# Side-chain swaps in a minibinder against an aminoglycoside acetyltransferase

The target is a type 1 aminoglycoside N(6')-acetyltransferase from Bacillaceae, an enzyme of a family that inactivates aminoglycoside antibiotics.

Target sequence: MEKIIEASTDHLHALTKLGISLWPENEFEALKDEFATLIDRDQHKILLTLIEEQTVAFIHLSIRNDYVEGSNSSPTGYVEGIYVSPEYRKQGISRRLFKEGRKWLLHKGCKQVGSDIEWSNQVSYEFHKSIGFKEANRLITFIQDL

Starting binder, a helical protein of 88 residues: MSRAERVLENVREVSRDVPFLFKRRAERLAYRLNRPEGREAIAEYLRGHPEAAEEILAIMSEFARLNGGDYSFLSPEGREFLERAARR

Structure prediction before any mutation:
């Protein structure tokens, strides 16, 4: 049976495994510490999908007060990350996670939510020289009215 | 303590406590500031939401601190944009 819950400290190991799959450049313990901080922050929400007690997906949402591309409102919600284990894809899990997260964003007073995806492998090795990043390493960004 | 100082202190706490999130956020903001269309979009946003200027400045200031204490990651136009935003 699928259920969606808020992440807690009991889920940090499973959550961090999913996070490493999404952002493989991170070290496990460092990302786990970061998630531990985020699950208690008022301006952040991490939701999990459990299927038969297995953590198979997460969404991390935040409230931003800086610029979000495409937005014309503040505060703006943001999807910091969303990931579904490969074996569970194409079953509507990410859509249901976002739908639950959308409720939280509305509760926080957001009128819009931004998001992005990285199209290719991260090309961050030339950060200093890439003043504003190279065209070949583009982000695909999204905005949605709530 | 001024509002700008409180915002910067909060940004530094975020940078320390959630460095991966902060780095991604800062890099995306710097990318926008380095492009004419990004600066125009941010300027339009700030006309409707001037309070965001302090957050933008704080993020870039902390990112500069982490990258050698200067703004070399921004073009001259990006740096000029930040200076104009700071004078609001």
């Amino acid at each position: 049976m699928e259920k969606i819950i808020e992440a807690s400290t009991d889920h940090l190991h499973a959550l961090t495994k999913l996070g490493i799959s999404l952002w493989p450049e991170n070290e496990f313990e460092a990302l786990k510490d970061e998630f531990a901080t985020l699950i208690d922050r008022d301006q952040h929400k991490i939701l999990l999908t459990l299927i038969e007690e297995q953590t198979v997906a997460f969404i991390h949402l935040s409230i931003r007060n800086d610029y979000v591309e495409g937005s014309n409102s503040s505060p703006t919600g943001y999807v910091e990350g969303i990931y579904v284990s490969p074996e569970y894809r194409k079953q509507g899990i990410s859509r249901r996670l976002f739908k639950e997260g959308r409720k939280w964003l509305l509760h926080k007073g957001c009128k819009q939510v931004g998001s992005d995806i990285e199209w290719s492998n991260q090309v961050s090795y030339e950060f200093h020289k890439s003043i504003g990043f190279k065209e070949a390493n583009r982000l695909i960004t999204f905005i949605q009215d709530l | 303590m001024s509002r700008a100082e409180r915002v910067l202190e909060n940004v530094r706490e975020v940078s320390r406590d959630v460095p991966f999130l902060f780095k991604r956020r800062a890099e995306r903001l710097a990318y926008r500031l380095n492009r004419p269309e990004g600066r125009e979009a941010i300027a339009e946003y700030l006309r409707g939401h001037p309070e965001a200027a302090e957050e933008i400045l704080a993020i870039m200031s902390e990112f500069a601190r982490l990258n050698g204490g200067d703004y070399s990651f921004l073009s001259p136009e990006g740096r000029e944009f930040l200076e104009r935003a700071a004078r609001r």

The target's site includes a helical stretch carrying Glu34, Thr37 and Leu38, nearby Trp23 and Arg41, strands bearing Arg64, Glu80, Asp116 and Glu118, and a polar loop from Asn65 to Ser74. The binder's first two helices face the helical stretch and strands, while its third and fourth meet the loop.

Every structure and verdict here comes from computational prediction, with no affinity measured. In each round a script alters the baseline, the best design so far.

## Round 1

The binder receives glutamine in place of Glu13, tryptophan in place of Arg24 and serine in place of Ala52, and becomes a far poorer predicted binder. The complex cannot be placed reliably. Glu13 and Ala52 only graze the target beforehand, whereas Arg24 lies against its Trp23. A bulky indole there may fit poorly, but that swap is not tested alone.

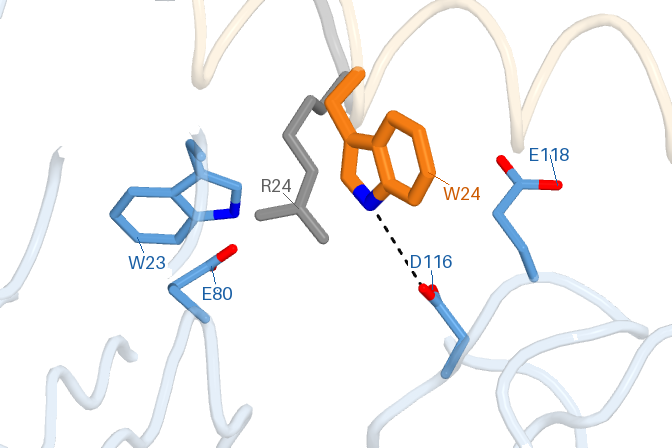
Tryptophan in place of Arg24 near target Trp23, Glu80, Asp116 and Glu118, with the old side chain gray, the new one orange and target residues blue. Each close-up shows one of several predicted models, with close polar atoms joined by dashes; some don't hold up in repeat predictions, and the text doesn't count them.

## Round 2

Tyrosine in place of Pro19, early in the binder's second helix, is expected to hurt. Proline hardly reaches target Glu34, while the tyrosine forms a backbone hydrogen bond to it. Binder Glu13 and Ile56 gain some packing, but Leu21 loses its own bond to Glu34, and Arg28 its salt bridge to target Glu118. Proline's rigidity may help shape this turn.

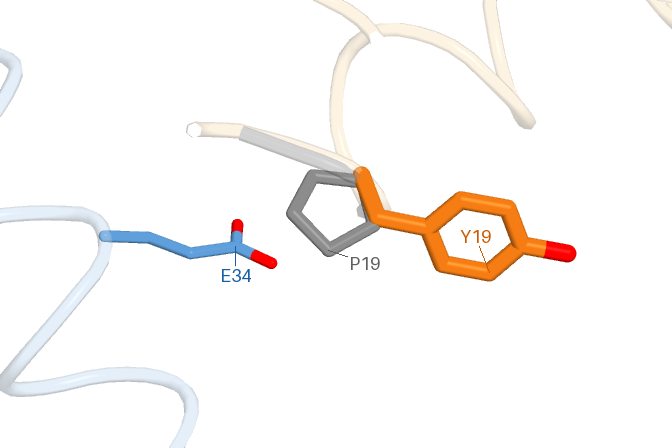
Tyrosine in place of Pro19, beside target Glu34.

## Round 3

Methionine in place of the binder's Phe73 is predicted to be harmless, though no improvement, so it is not kept. The phenylalanine, on a loop, rests against target Phe127, and methionine finds no lasting partner. That aromatic contact appears dispensable.

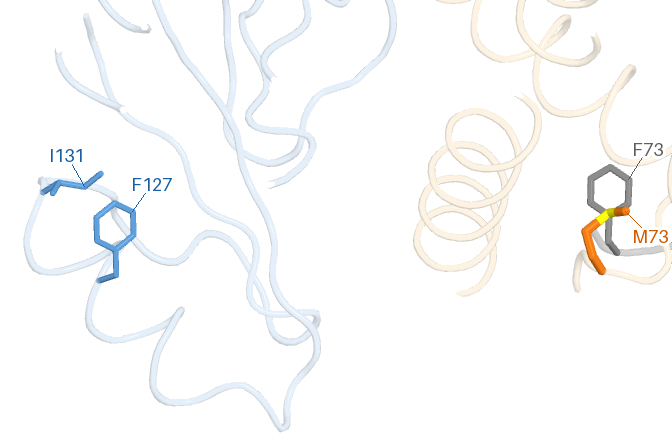
Methionine in place of Phe73, with target Phe127 and Ile131.

## Round 4

Putting lysine in place of Asp17, valine in place of Phe20 and leucine in place of Arg24 is expected to hurt badly. No dependable binding mode emerges. In the baseline, Asp17 pairs with target Arg41, Phe20 lies against Trp23 and Asn26, and Arg24 also meets Trp23. Charge reversal beside Arg41 and reduced coverage of Trp23 are both plausible causes.

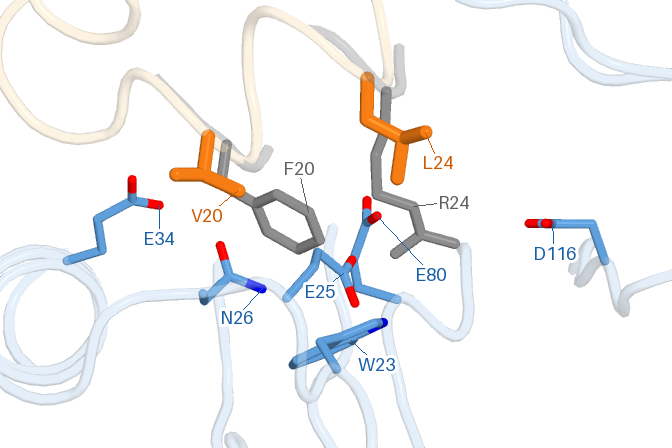
Valine in place of Phe20 and leucine in place of Arg24, near target Trp23, Asn26 and Glu34.

## Round 5

Arginine in place of Tyr31, on the binder's second helix, leaves predicted binding about level. Tyrosine skims target Glu135 and arginine skims Leu139, as though the position lies on the rim. Binder Arg28 loses its bridge to Glu118 without evident cost. The starting design remains the baseline.

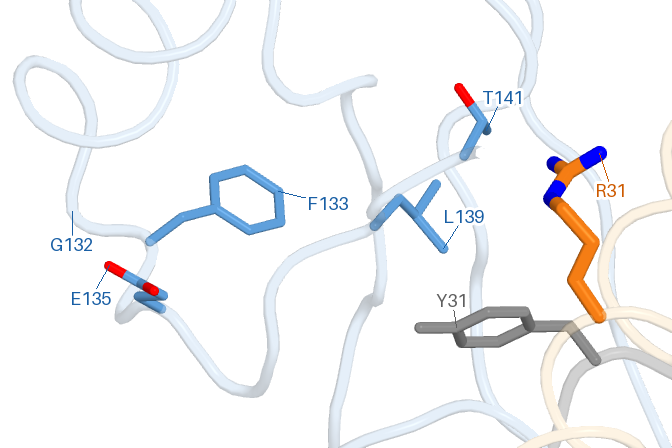
Arginine in place of Tyr31, near target Glu135 and Leu139.

## Round 6

Phenylalanine in place of His49, in the loop after the binder's third helix, is expected to help. Both rings lie against target Asn72, Ser73 and Ser74. Histidine's hydrogen bond to the Asn72 backbone disappears, as does the Arg28 bridge to Glu118. A larger, nonpolar ring probably covers this surface better and costs less to strip of water. The swap enters the baseline.

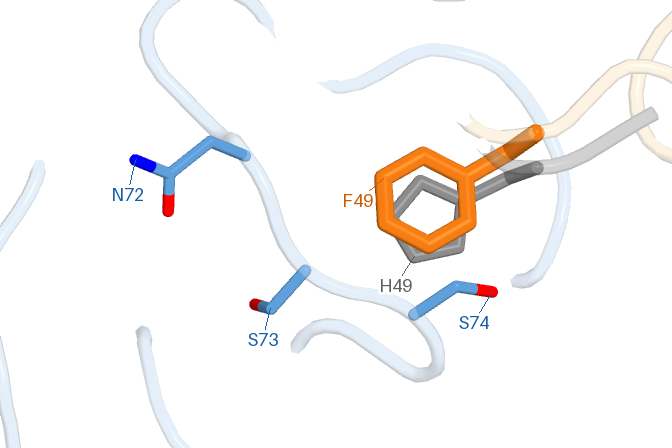
Phenylalanine in place of His49, beside target Asn72, Ser73 and Ser74.

## Round 7

With asparagine in place of Asp17, arginine in place of Tyr45 and asparagine in place of Phe49, the design is a much poorer predicted binder. Position 17 loses its salt bridge to target Arg41, and position 49 leaves its patch. Arg45 hydrogen-bonds to target Asp66 and Ser71, but binder Ala52, Glu55 and Ile59 lose packing around Asn65 and Asp66. The new bonds apparently cannot offset the losses.

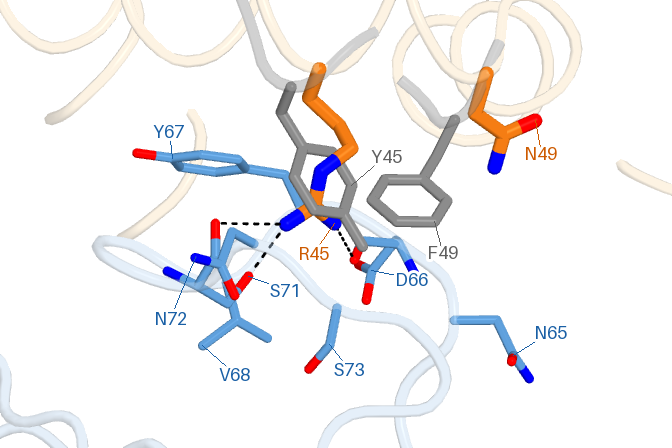
Arginine in place of Tyr45 and asparagine in place of Phe49, along the target loop from Asn65 to Ser73.

## Round 8

Alanine in place of Asp17, leucine in place of Tyr45 and valine in place of Phe49 are together predicted to be very harmful. The binder's position becomes uncertain. The swaps remove the charge facing target Arg41, the tyrosine that meets Tyr67, Ser71 and Ser73, and the ring over Asn72 to Ser74. Hydrophobicity alone may not substitute for the rings' shape.

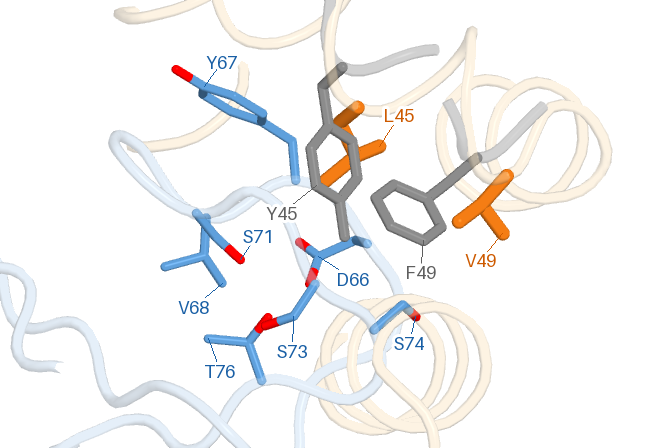
Leucine in place of Tyr45 and valine in place of Phe49, overlaid on the baseline's pose near target Tyr67, Ser73 and Ser74.

## Round 9

On its own, asparagine in place of Phe49 makes a poorer predicted binder. The small amide only brushes the target's Asn72 to Ser74, and binder Ala52 slips off Asp66. This suggests that covering the patch matters more than matching its polarity. The drop is milder than in round 7, so the other swaps there probably added harm.

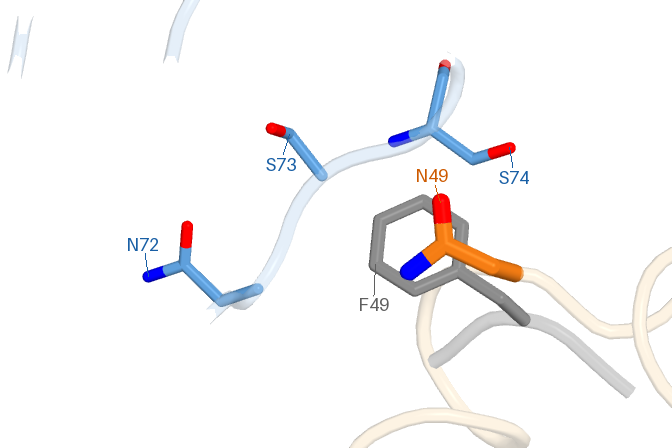
Asparagine in place of Phe49, with target Asn72, Ser73 and Ser74.

## Round 10

Combining glutamate in place of Asp17 with arginine in place of Tyr31 is expected neither to help nor to hurt. The longer acid preserves the salt bridge to target Arg41, and Arg31 stays peripheral. Binder Arg28 moves near the like-charged target Arg64, with no net penalty apparent. Neither swap is kept.

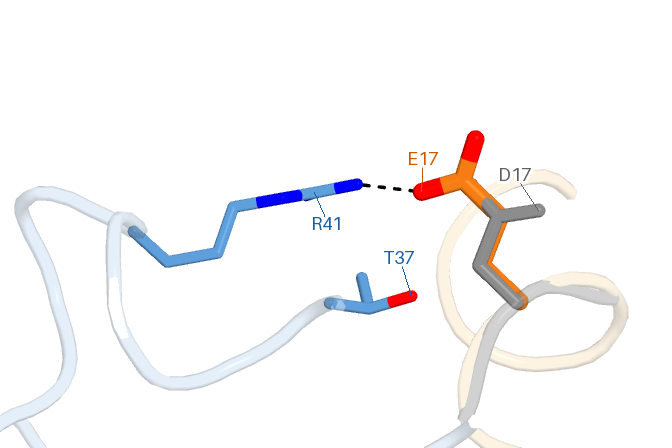
Glutamate in place of Asp17, with target Thr37 and Arg41.

## Round 11

Predicted binding falls sharply with tryptophan in place of Val18, aspartate in place of Tyr45 and leucine in place of Glu55. No trustworthy complex is obtained. Val18 sits against target Glu34, Thr37 and Leu38, where tryptophan may not fit. Aspartate at 45 removes a ring and brings negative charge toward target Asp66, while Glu55 had lain against Asn65 and Asp66. Any of the swaps could contribute.

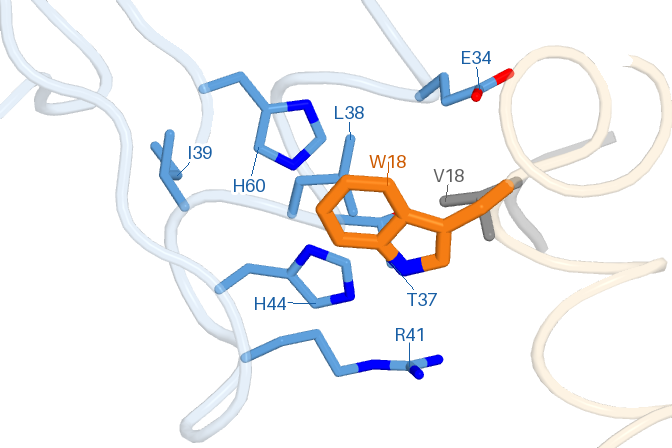
Tryptophan in place of Val18, overlaid on the baseline's pose near target Glu34, Thr37 and Leu38.

## Round 12

Asparagine in place of Asp17, alanine in place of Val18 and histidine in place of Tyr45 yield a better predicted binder. Position 17 trades the Arg41 salt bridge for packing and a backbone hydrogen bond with target Thr37. Ala18 still touches Glu34 and Leu38. His45 keeps a ring against Tyr67 and bonds to the backbone of Asp66 instead of Ser73.

Smaller side chains may let the surfaces settle together, although the credit belongs to the set, and Asn17 also appeared in round 7. All three join the baseline.

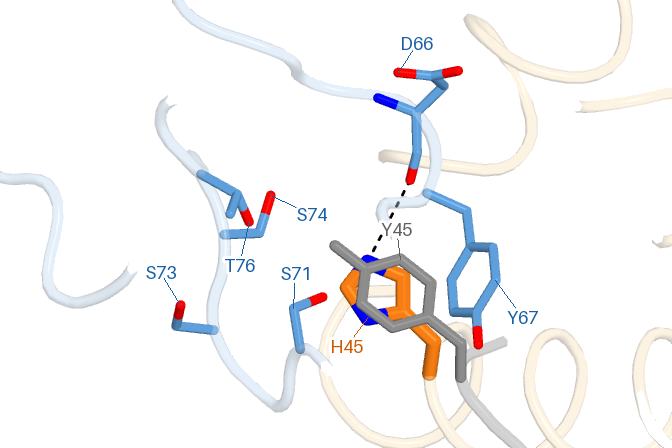
Histidine in place of Tyr45, near target Asp66, Tyr67, Ser71 and Ser73.

## Round 13

The pairing of arginine in place of Gly48 and alanine in place of Gly78 is predicted to be helpful. Neither glycine holds a contact, Arg48 merely grazes target Asn72, and Ala78 has no steady partner, so contacts do not explain the gain. Replacing glycines may stabilize the binder's third and fifth helices. Both swaps are carried forward.

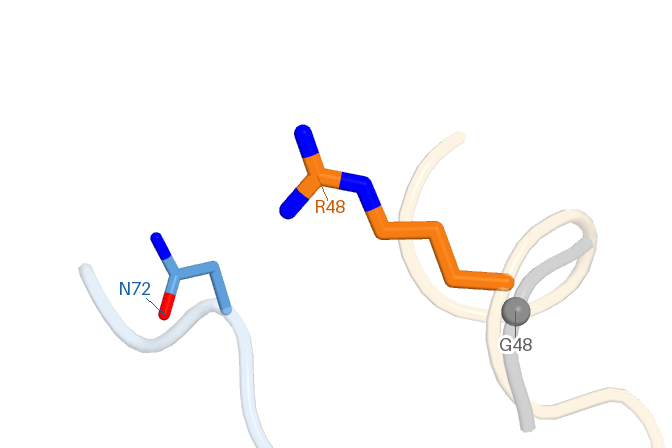
Arginine in place of Gly48, beside target Asn72.

## Round 14

Histidine in place of Arg28, on the binder's second helix, makes little predicted difference. In this baseline the arginine forms salt bridges to target Asp116 and Glu118. Histidine gives these up but still lies against Asp116 and Leu139, suggesting the charge pairing adds little. Arginine stays.

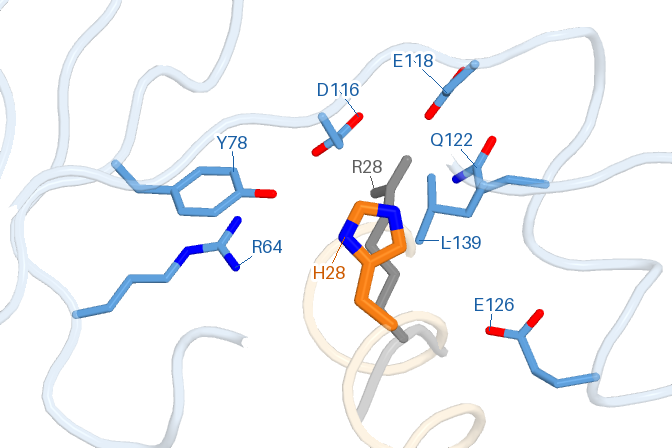
Histidine in place of Arg28, near target Asp116, Glu118 and Leu139.

## Round 15

A variant with alanine in place of Arg25, histidine in place of Phe49 and valine in place of Ala52 is a far poorer predicted binder. The binder shifts, and all three positions disengage. Arg25 had bridged to target Glu80, despite lying against the like-charged Arg64, while Phe49 covered Asn72 to Ser74 and Ala52 touched Asp66. Binder His45 and Ile56 also let go of Asp66.

Histidine at 49 sat on the loop in the starting design, so losing the salt bridge or crowding position 52 may be involved.

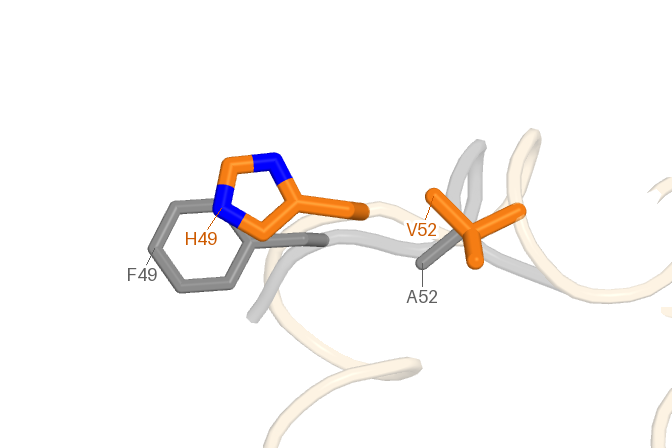
Histidine in place of Phe49 and valine in place of Ala52, with the baseline laid onto the new pose and no target residue near enough to draw.

## Round 16

Alanine in place of Ile56, on the binder's fourth helix, is expected to hurt severely. Isoleucine presses against target Asp66, which alanine does not reach. Binder His45 also loses its bond to Asp66, and Glu55 its packing on Asn65, despite a new salt bridge from Arg24 to target Asp116. The branched side chain probably braces the whole contact with this loop, and perhaps the binder's own core.

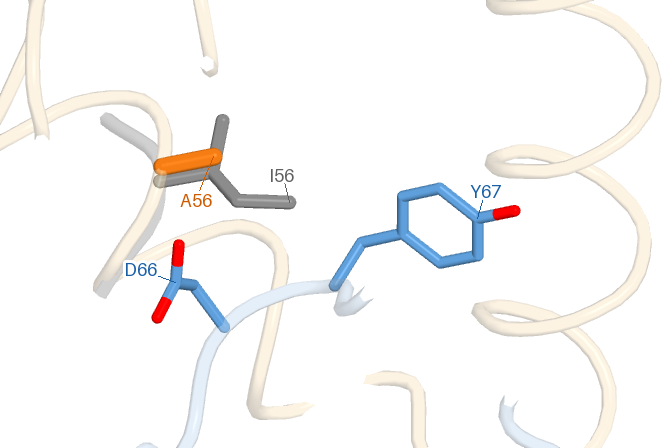
Alanine in place of Ile56, with target Asp66 and Tyr67.

## What the predictions favor

The best design comes from round 13 and carries Asn17, Ala18, His45, Arg48, Phe49 and Ala78. It is a far better predicted binder than the start, with a confidently modelled interface.

Final sequence: MSRAERVLENVREVSRNAPFLFKRRAERLAYRLNRPEGREAIAEHLRRFPEAAEEILAIMSEFARLNGGDYSFLSPEAREFLERAARR

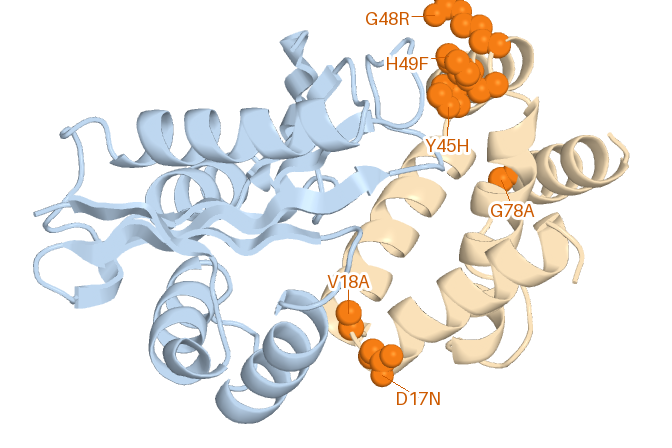
The final complex, with the target pale blue, the binder pale orange and side chains differing from the start as orange spheres.

The predictions most clearly favor close packing on the target's loop from Asn65 to Ser74, polar though it is. Single swaps support phenylalanine at binder position 49 over histidine or asparagine, and isoleucine at 56 over alanine. Combined swaps suggest a ring that can hydrogen-bond at 45, against Tyr67, and helix-friendly replacements for the glycines at 48 and 78.

Across the site, the favored arrangement has a small binder residue at 18 against target Leu38, a polar one at 17, and proline at 19. It retains Phe20 and Arg24 against Trp23, with Arg24 and Arg25 pairing with Glu80, though none of those three was tested alone. Binder positions 28, 31 and 73 tolerate the swaps tried.

The predictions argue against shrinking 49 or 56 and, less certainly, against tryptophan at 18 or 24, a positive charge facing target Arg41, and trading packing on the loop for extra hydrogen bonds.